The target is a PilZ domain-containing protein from Leptospira, of which the sequence here may be a single domain. The site is a patch of strand surface bordered by loops, a short helical stretch and the N-terminal segment.

Target sequence: MSGSPDKQPRSHRYHPGVYADYIIQIEFGLITLHAKIGNISETGICLILNGEDLNMTESVYGSVIEKKSGKRIEFEGDIIWVGEETIDDKIRFVYGLKFREPLILTESLVLINLSLQDP

Starting nanobody: QVQLVESGGGLVQAGDSLTLSCAASGRTSSLIAMGWFRQHPGKEREFVASILKTNGRTYYADSVKGRFTISRDDVKNMVYLQMNSLKPEDTAVYYCAAMKRWYVDITQDDVDYWGQGTQVTVSS

Co-folded model of the target and the binder:
Amino acid sequence: MSGSPDKQPRSHRYHPGVYADYIIQIEFGLITLHAKIGNISETGICLILNGEDLNMTESVYGSVIEKKSGKRIEFEGDIIWVGEETIDDKIRFVYGLKFREPLILTESLVLINLSLQDP
Amino acid sequence: QVQLVESGGGLVQAGDSLTLSCAASGRTSSLIAMGWFRQHPGKEREFVASILKTNGRTYYADSVKGRFTISRDDVKNMVYLQMNSLKPEDTAVYYCAAMKRWYVDITQDDVDYWGQGTQVTVSS
């Protein structure tokens, strides 16, 4: 029985190397964590963690930080899914987060995203 | 790639307890969560409970919170649903479900693998 649409291969959704100039700092309950970007849009982000556990029922506050400039975009969002993905030969937990308010992405993030869309 | 086999269903009286079991086999390493859905006559399968493989967190439908408990045995590759204080409204076919991705507002369309179902009937 196929109860859901087949999911596309997860590796097509996660591009941590192209976002290497960015880090994510998140506060979740009493925990402050760092994560990498799997993908990002104005409405949401896929967070790649090193095995940290996030409570799916709590709001997440955080920042998208460009390392070189120190520019940061603050966000609030809700975790809407959790999964597992092999990235660089390591199993990583990945979390889908929907922003409560759309973000205005930096120019470099916009350019990165355009490069991923265009062959 | 994953097979799920439920057991433990049956006919019980209101107020009784019942434990459902689900044995998982095959390529289970790709699963992030296992759980249970149930189907009342003429309705879609609705979420009951889930347990995440990675951290053991559990999630319950509001209608069963405090009465049902999901647990797992990693050695045996088993998931259990302990159902206490059963009500006639709990009468349904219960399906073991396995997911590669677990969603907060999960529906039957988000499930990757299903068992065949086991009937639970709670008489007044």

Numbering is sequential along each chain and follows no antibody scheme. All structures, and the effect of every swap, are computed rather than measured.

At the outset, the binder's CDR3 lies along a target strand, with Trp102 and Val104 making backbone hydrogen bonds to the target's Val82 and Ile80. CDR1 meets the same strand, and CDR2 reaches the target's Asp53, Met56 and Phe93. Every swap below is in the binder.

## Step 1: positions 101 and 109

Changing arginine 101 to tyrosine and aspartate 109 to serine, both in CDR3, seems to diminish predicted affinity. Arg101 rests against the target's Arg10 and Trp81 and hydrogen bonds to Tyr14, whereas Asp109 has no consistent partner. The variant cannot be placed reliably, and neither swap can be blamed alone.

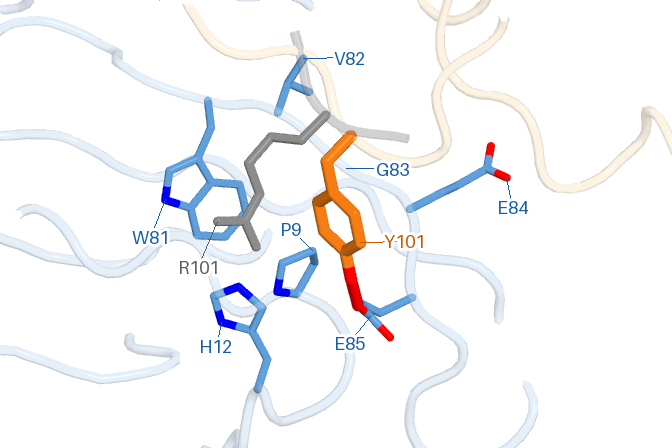
Arginine 101 to tyrosine near the target's His12, Trp81 and Glu85, with the old side chain gray, the new one orange and target residues blue. Each close-up shows one of several predicted models, with close polar atoms joined by dashes; some don't hold up in repeat predictions, and the text doesn't count them.

## Step 2: positions 101 and 103

Consider arginine 101 to leucine with tyrosine 103 to methionine. Relative to the running best, predicted affinity is sharply lowered. Both original CDR3 residues touch the target's Trp81, and Tyr103 also meets Lys7. No dependable complex emerges, perhaps because aliphatic chains lack flat surfaces to lay against an indole.

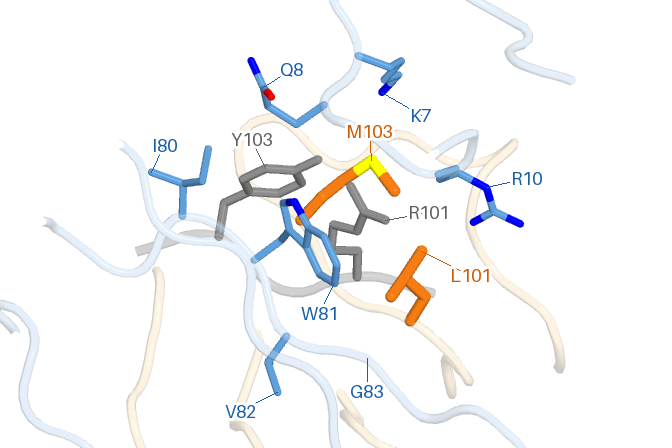
Arginine 101 to leucine and tyrosine 103 to methionine near the target's Lys7, Arg10 and Trp81.

## Step 3: positions 100 and 112

With lysine 100 to asparagine and aspartate 112 to phenylalanine, the modelled association seems to deteriorate. Within CDR3, Lys100 only grazes the target's Val82 and Gly83, and Asp112 has no regular contact. The variant's placement is uncertain, and these sparse contacts do not explain the loss.

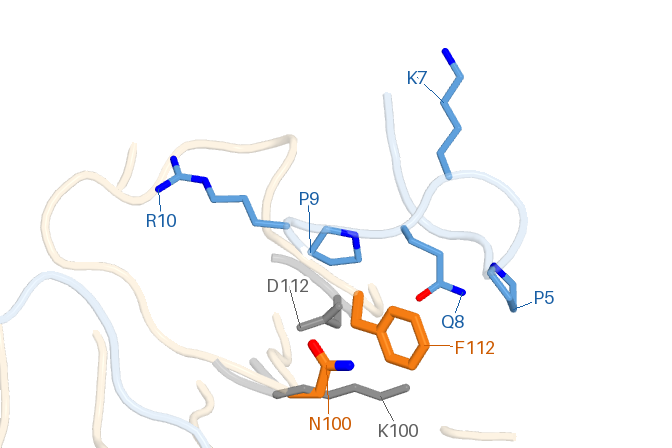
Aspartate 112 to phenylalanine and lysine 100 to asparagine, with the target's Lys7, Pro9 and Arg10.

## Step 4: positions 101 and 103

Changing arginine 101 to glutamate and tyrosine 103 to glutamine probably impairs predicted binding severely. The residues flanking the target's Trp81 become smaller and polar, and no trustworthy arrangement results. Lost cover for the indole may be responsible, as may a new negative charge near the target's Glu85.

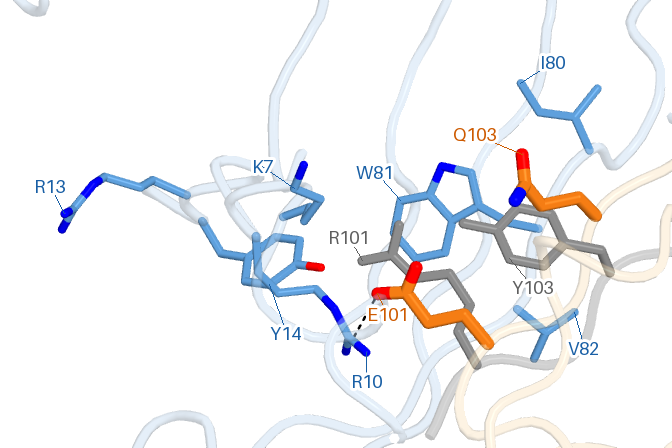
Arginine 101 to glutamate and tyrosine 103 to glutamine near the target's Arg10, Tyr14 and Trp81.

## Step 5: positions 32 and 103

Changing isoleucine 32 to leucine and tyrosine 103 to phenylalanine seems to diminish computed affinity greatly. Ile32, in CDR1, sits against the target's Val82 and Gly83. One swap moves a side-chain branch and the other removes a hydroxyl, yet the binder no longer finds a definite position. Either could be responsible.

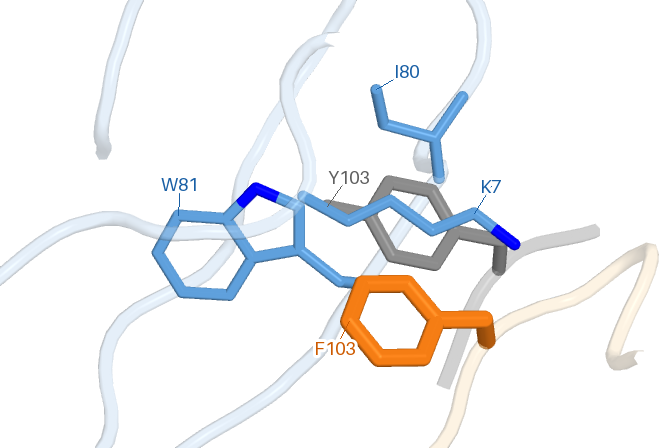
Tyrosine 103 to phenylalanine beside the target's Lys7, Ile80 and Trp81.

## Step 6: position 110

Consider aspartate 110 to tyrosine, in CDR3. Relative to the running best, predicted affinity is raised, and the swap is carried forward. Asp110 merely brushes the target's Lys7, Tyr110 has no consistent partner, and the binder's Tyr103 loses its Lys7 contact. The contacts do not account for the gain.

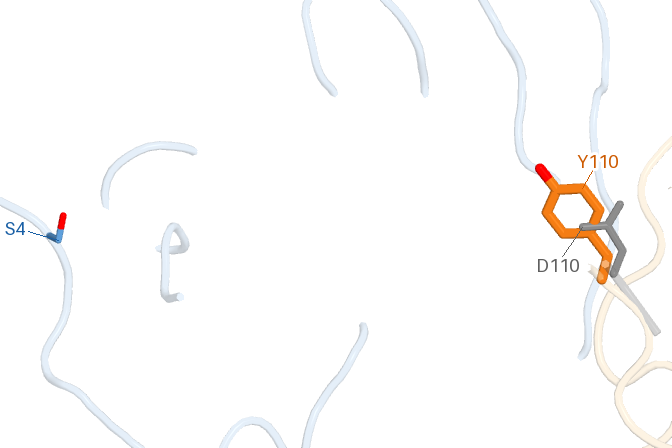
Aspartate 110 to tyrosine near the target's Ser4.

## Step 7: positions 32 and 55

With isoleucine 32 to phenylalanine and asparagine 55 to tryptophan, the modelled association seems to improve, and both swaps are kept. Phe32 retains the target's Val82, Gly83 and Phe93, which Ile32 touches in the preceding model, and adds Glu84. In CDR2, Trp55 gives up the asparagine's hydrogen bond to the target's Asp53 for one to the Gly51 backbone, and lies against Glu52, Asp53, Val82 and Phe93.

The binder's Arg101 also gains a salt bridge to the target's Glu85. The rings plausibly bury the hydrophobic Val82 and Phe93 more fully, though their contributions cannot be separated.

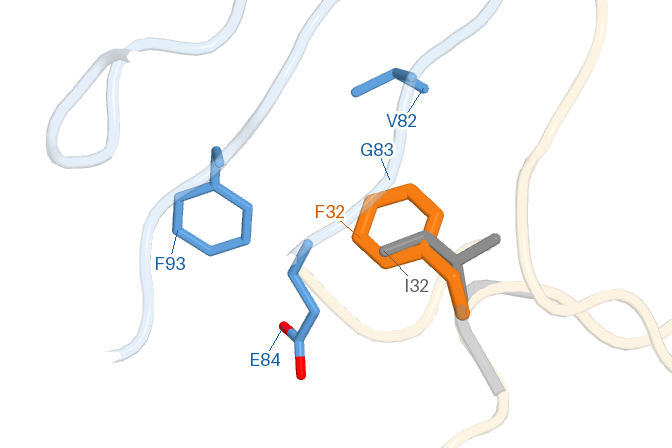
Isoleucine 32 to phenylalanine beside the target's Val82, Gly83, Glu84 and Phe93, with the earlier binder superposed on the variant's pose.

## Step 8: position 103

Changing tyrosine 103 to leucine probably impairs predicted binding severely. Tyr103 lies against the target's Trp81, and the leucine variant has no reliable placement. This isolated swap suggests that hydrophobicity alone is insufficient here, and that the tyrosine may also contribute to the losses in steps 2, 4 and 5.

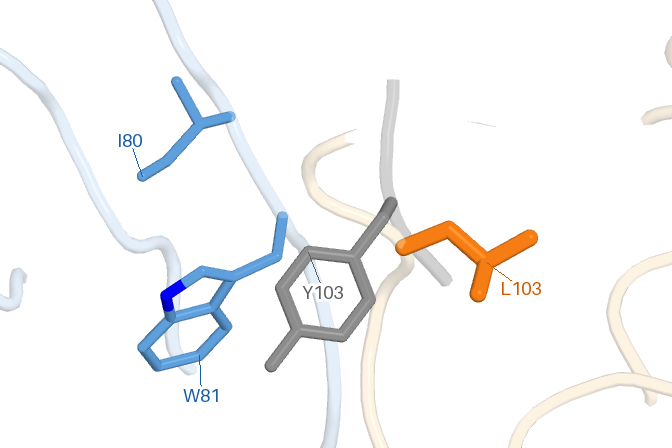
Tyrosine 103 to leucine beside the target's Ile80 and Trp81, with the variant superposed on the earlier design's pose.

## Step 9: positions 99 and 101

Changing methionine 99 to glycine and arginine 101 to tyrosine seems to diminish computed affinity. Position 99, in CDR3, has no steady partner in either form. Tyr101 keeps the target's Trp81, adds Gly83, drops Tyr14 and hydrogen bonds to Glu85, whose salt bridge passes to the binder's Lys100.

The binder shifts, parting Trp55 from the target's Gly51 and Val104 from Met56. These losses may outweigh the new contacts.

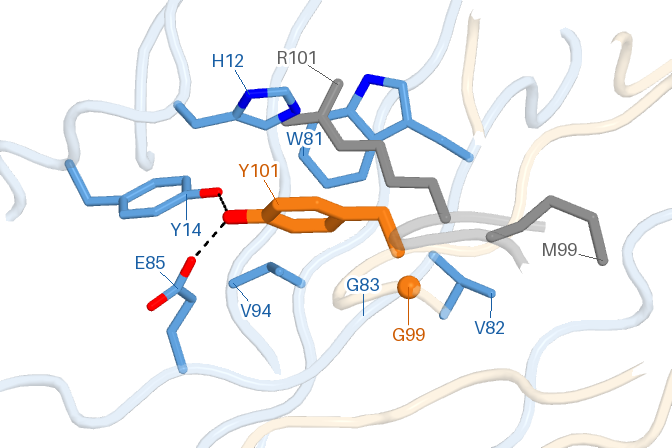
Arginine 101 to tyrosine and methionine 99 to glycine, with the target's Tyr14, Trp81, Gly83 and Glu85.

## Step 10: positions 55 and 101

Consider tryptophan 55 to arginine with arginine 101 to tyrosine. Relative to the running best, predicted affinity is sharply lowered. Arg55 forms a salt bridge with the target's Asp53 but loses the indole's contacts with Gly51, Glu52, Val82 and Phe93. Tyr101 meets Pro9, Trp81, Gly83 and Glu85, while the binder moves and its Lys53 leaves the target's Glu84. An exposed ion pair may be poor compensation for hydrophobic burial, although that swap is not isolated.

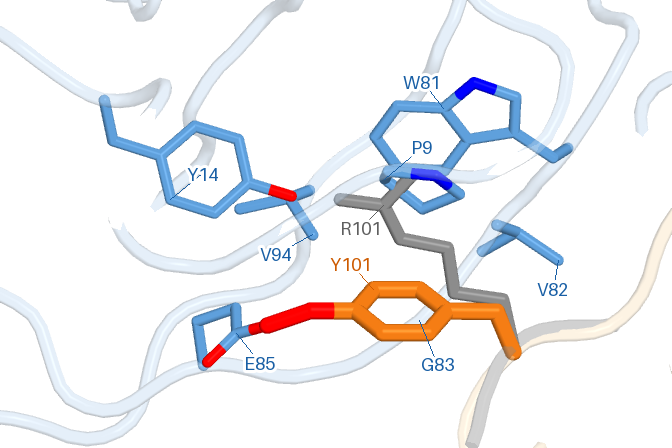
Arginine 101 to tyrosine among the target's Pro9, Trp81, Gly83 and Glu85.

## Step 11: position 32

With phenylalanine 32 to glutamine, the modelled association seems to deteriorate drastically. The ring spans the target's Val82, Gly83, Glu84 and Phe93, and without it no convincing complex forms. A flexible, polar amide presumably suits this largely nonpolar surface poorly.

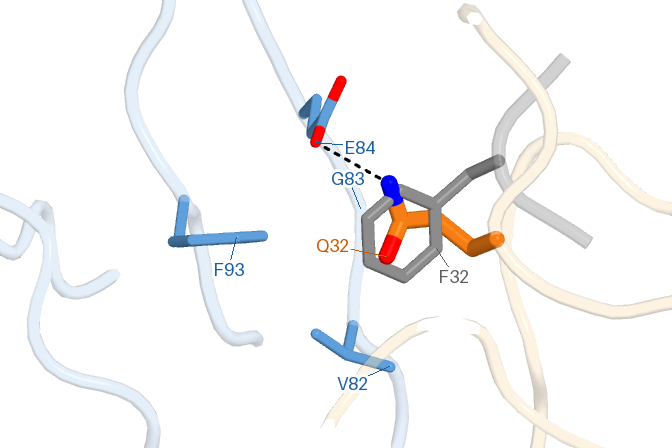
Phenylalanine 32 to glutamine beside the target's Val82, Gly83, Glu84 and Phe93.

## Step 12: positions 101 and 104

Changing arginine 101 to tyrosine and valine 104 to lysine probably improves predicted binding, and both swaps enter the running best. In a shifted pose, Tyr101 lies against the target's Ser11, His12, Trp81, Val82 and Gly83. It trades the arginine's links to Tyr14 and Glu85 for hydrogen bonds to the His12 backbone and Glu85. Lys104, in CDR3, preserves the backbone bond and side-on contact with the target's Ile80 but leaves Met56.

The binder's Arg57 picks up Met56, Lys100 pairs with Glu85 and Trp102 reaches Trp81, while Trp55 loses Glu52. Since Tyr101 also appears in less favorable variants, its value may depend on the accompanying swap.

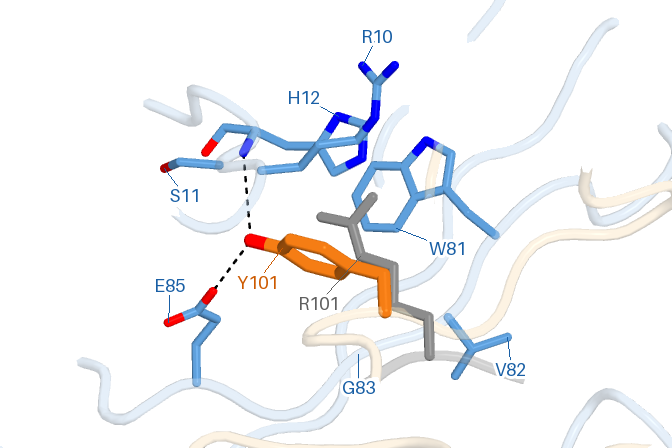
Arginine 101 to tyrosine among the target's Ser11, His12, Trp81 and Glu85.

## Step 13: position 32

Changing phenylalanine 32 to tyrosine seems to diminish computed affinity. The ring stays on the target's Val82, Gly83 and Phe93, leaves Glu84 and gains a hydrogen bond to Asp53. Despite further new hydrogen bonds, the binder's Trp55 loses Val82 and Phe93, and Arg57 loses its salt bridge to Asp53. Accommodating the hydroxyl apparently disturbs its CDR2 neighbors.

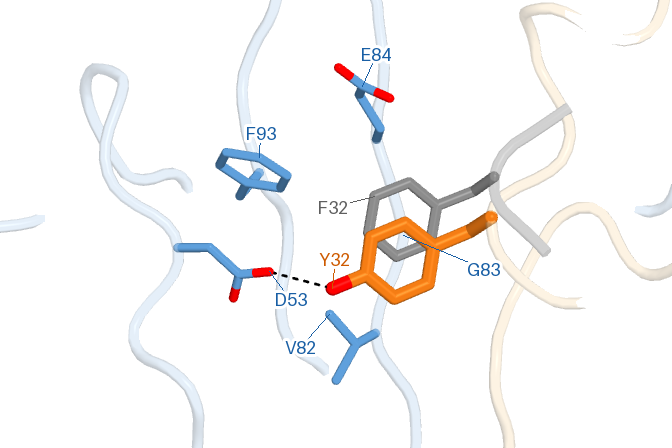
Phenylalanine 32 to tyrosine near the target's Asp53, Val82 and Phe93.

## Step 14: position 99

Consider methionine 99 to glycine alone. Relative to the running best, predicted affinity is lowered. Neither residue consistently touches the target, yet the binder's Arg57 loses the target's Met56 and Trp102 loses Trp81, while Tyr101 gains a hydrogen bond to Tyr14. Glycine may loosen the base of CDR3, which could also help explain step 9.

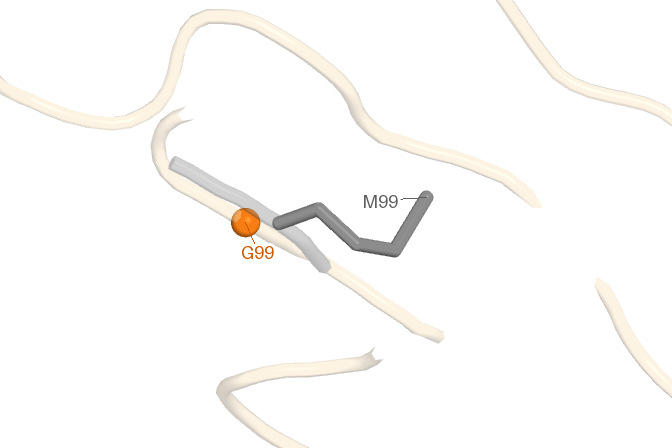
Methionine 99 to glycine, with no target residue near enough to be drawn.

## Step 15: positions 29 and 99

With serine 29 to alanine and methionine 99 to glycine, the modelled association seems to deteriorate sharply. Ser29, in CDR1, skims the target's Glu84, and neither new residue has a regular partner. The binder's Arg57 again loses Met56, and Tyr101 loses Val82 and its bond to the His12 backbone. The larger decline than with glycine alone suggests that the serine contributes, perhaps by shaping its loop.

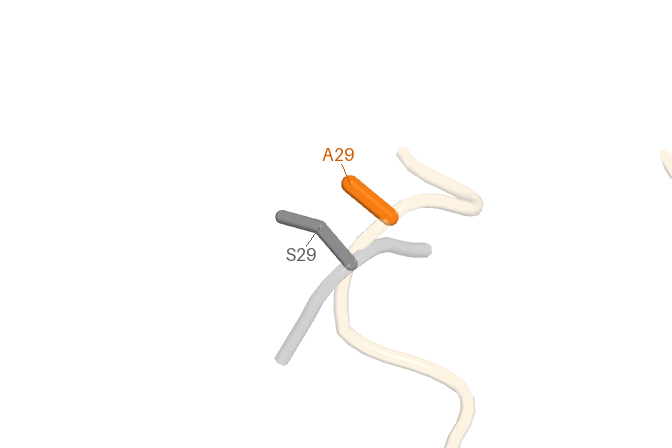
Serine 29 to alanine, with no target residue within drawing range.

## What the target favors

The best design overall comes from step 12. It carries Phe32, Trp55, Tyr101, Lys104 and Tyr110, and is predicted with a confident interface and far better binding than the starting nanobody.

Final sequence: QVQLVESGGGLVQAGDSLTLSCAASGRTSSLFAMGWFRQHPGKEREFVASILKTWGRTYYADSVKGRFTISRDDVKNMVYLQMNSLKPEDTAVYYCAAMKYWYKDITQDYVDYWGQGTQVTVSS

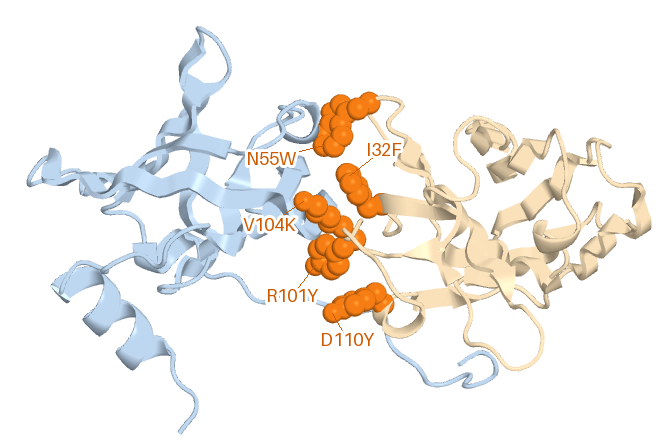
The final complex, with the target pale blue, the binder pale orange and side chains that differ from the start as orange spheres.

The predictions favor a CDR3 paired backbone to backbone with the target's Ile80 and Val82, through binder positions 104 and 102, and aromatic side chains around the target's Trp81. Tyrosine is preferred at 103, where it also hydrogen bonds to the target's His12 in the final model. Tyrosine at 101 is favored only alongside lysine at 104 among the combinations tried. The target's Val82 and Phe93 appear to want broad hydrophobic rings, supplied by Phe32 and Trp55.

Around this core, the binder's Lys53, Arg57 and Lys100 meet the target's acidic Glu84, Asp53 and Glu85, respectively. Binder residues 108 to 113 line the target's N-terminal segment in the final model, with Tyr110 against Arg10, although that contact is absent when the swap first appears.

The predictions disfavor replacing Tyr103, adding polarity at 32 and placing glycine at 99. Less certainly, they warn against trading Trp55 for a salt bridge or removing the Ser29 hydroxyl.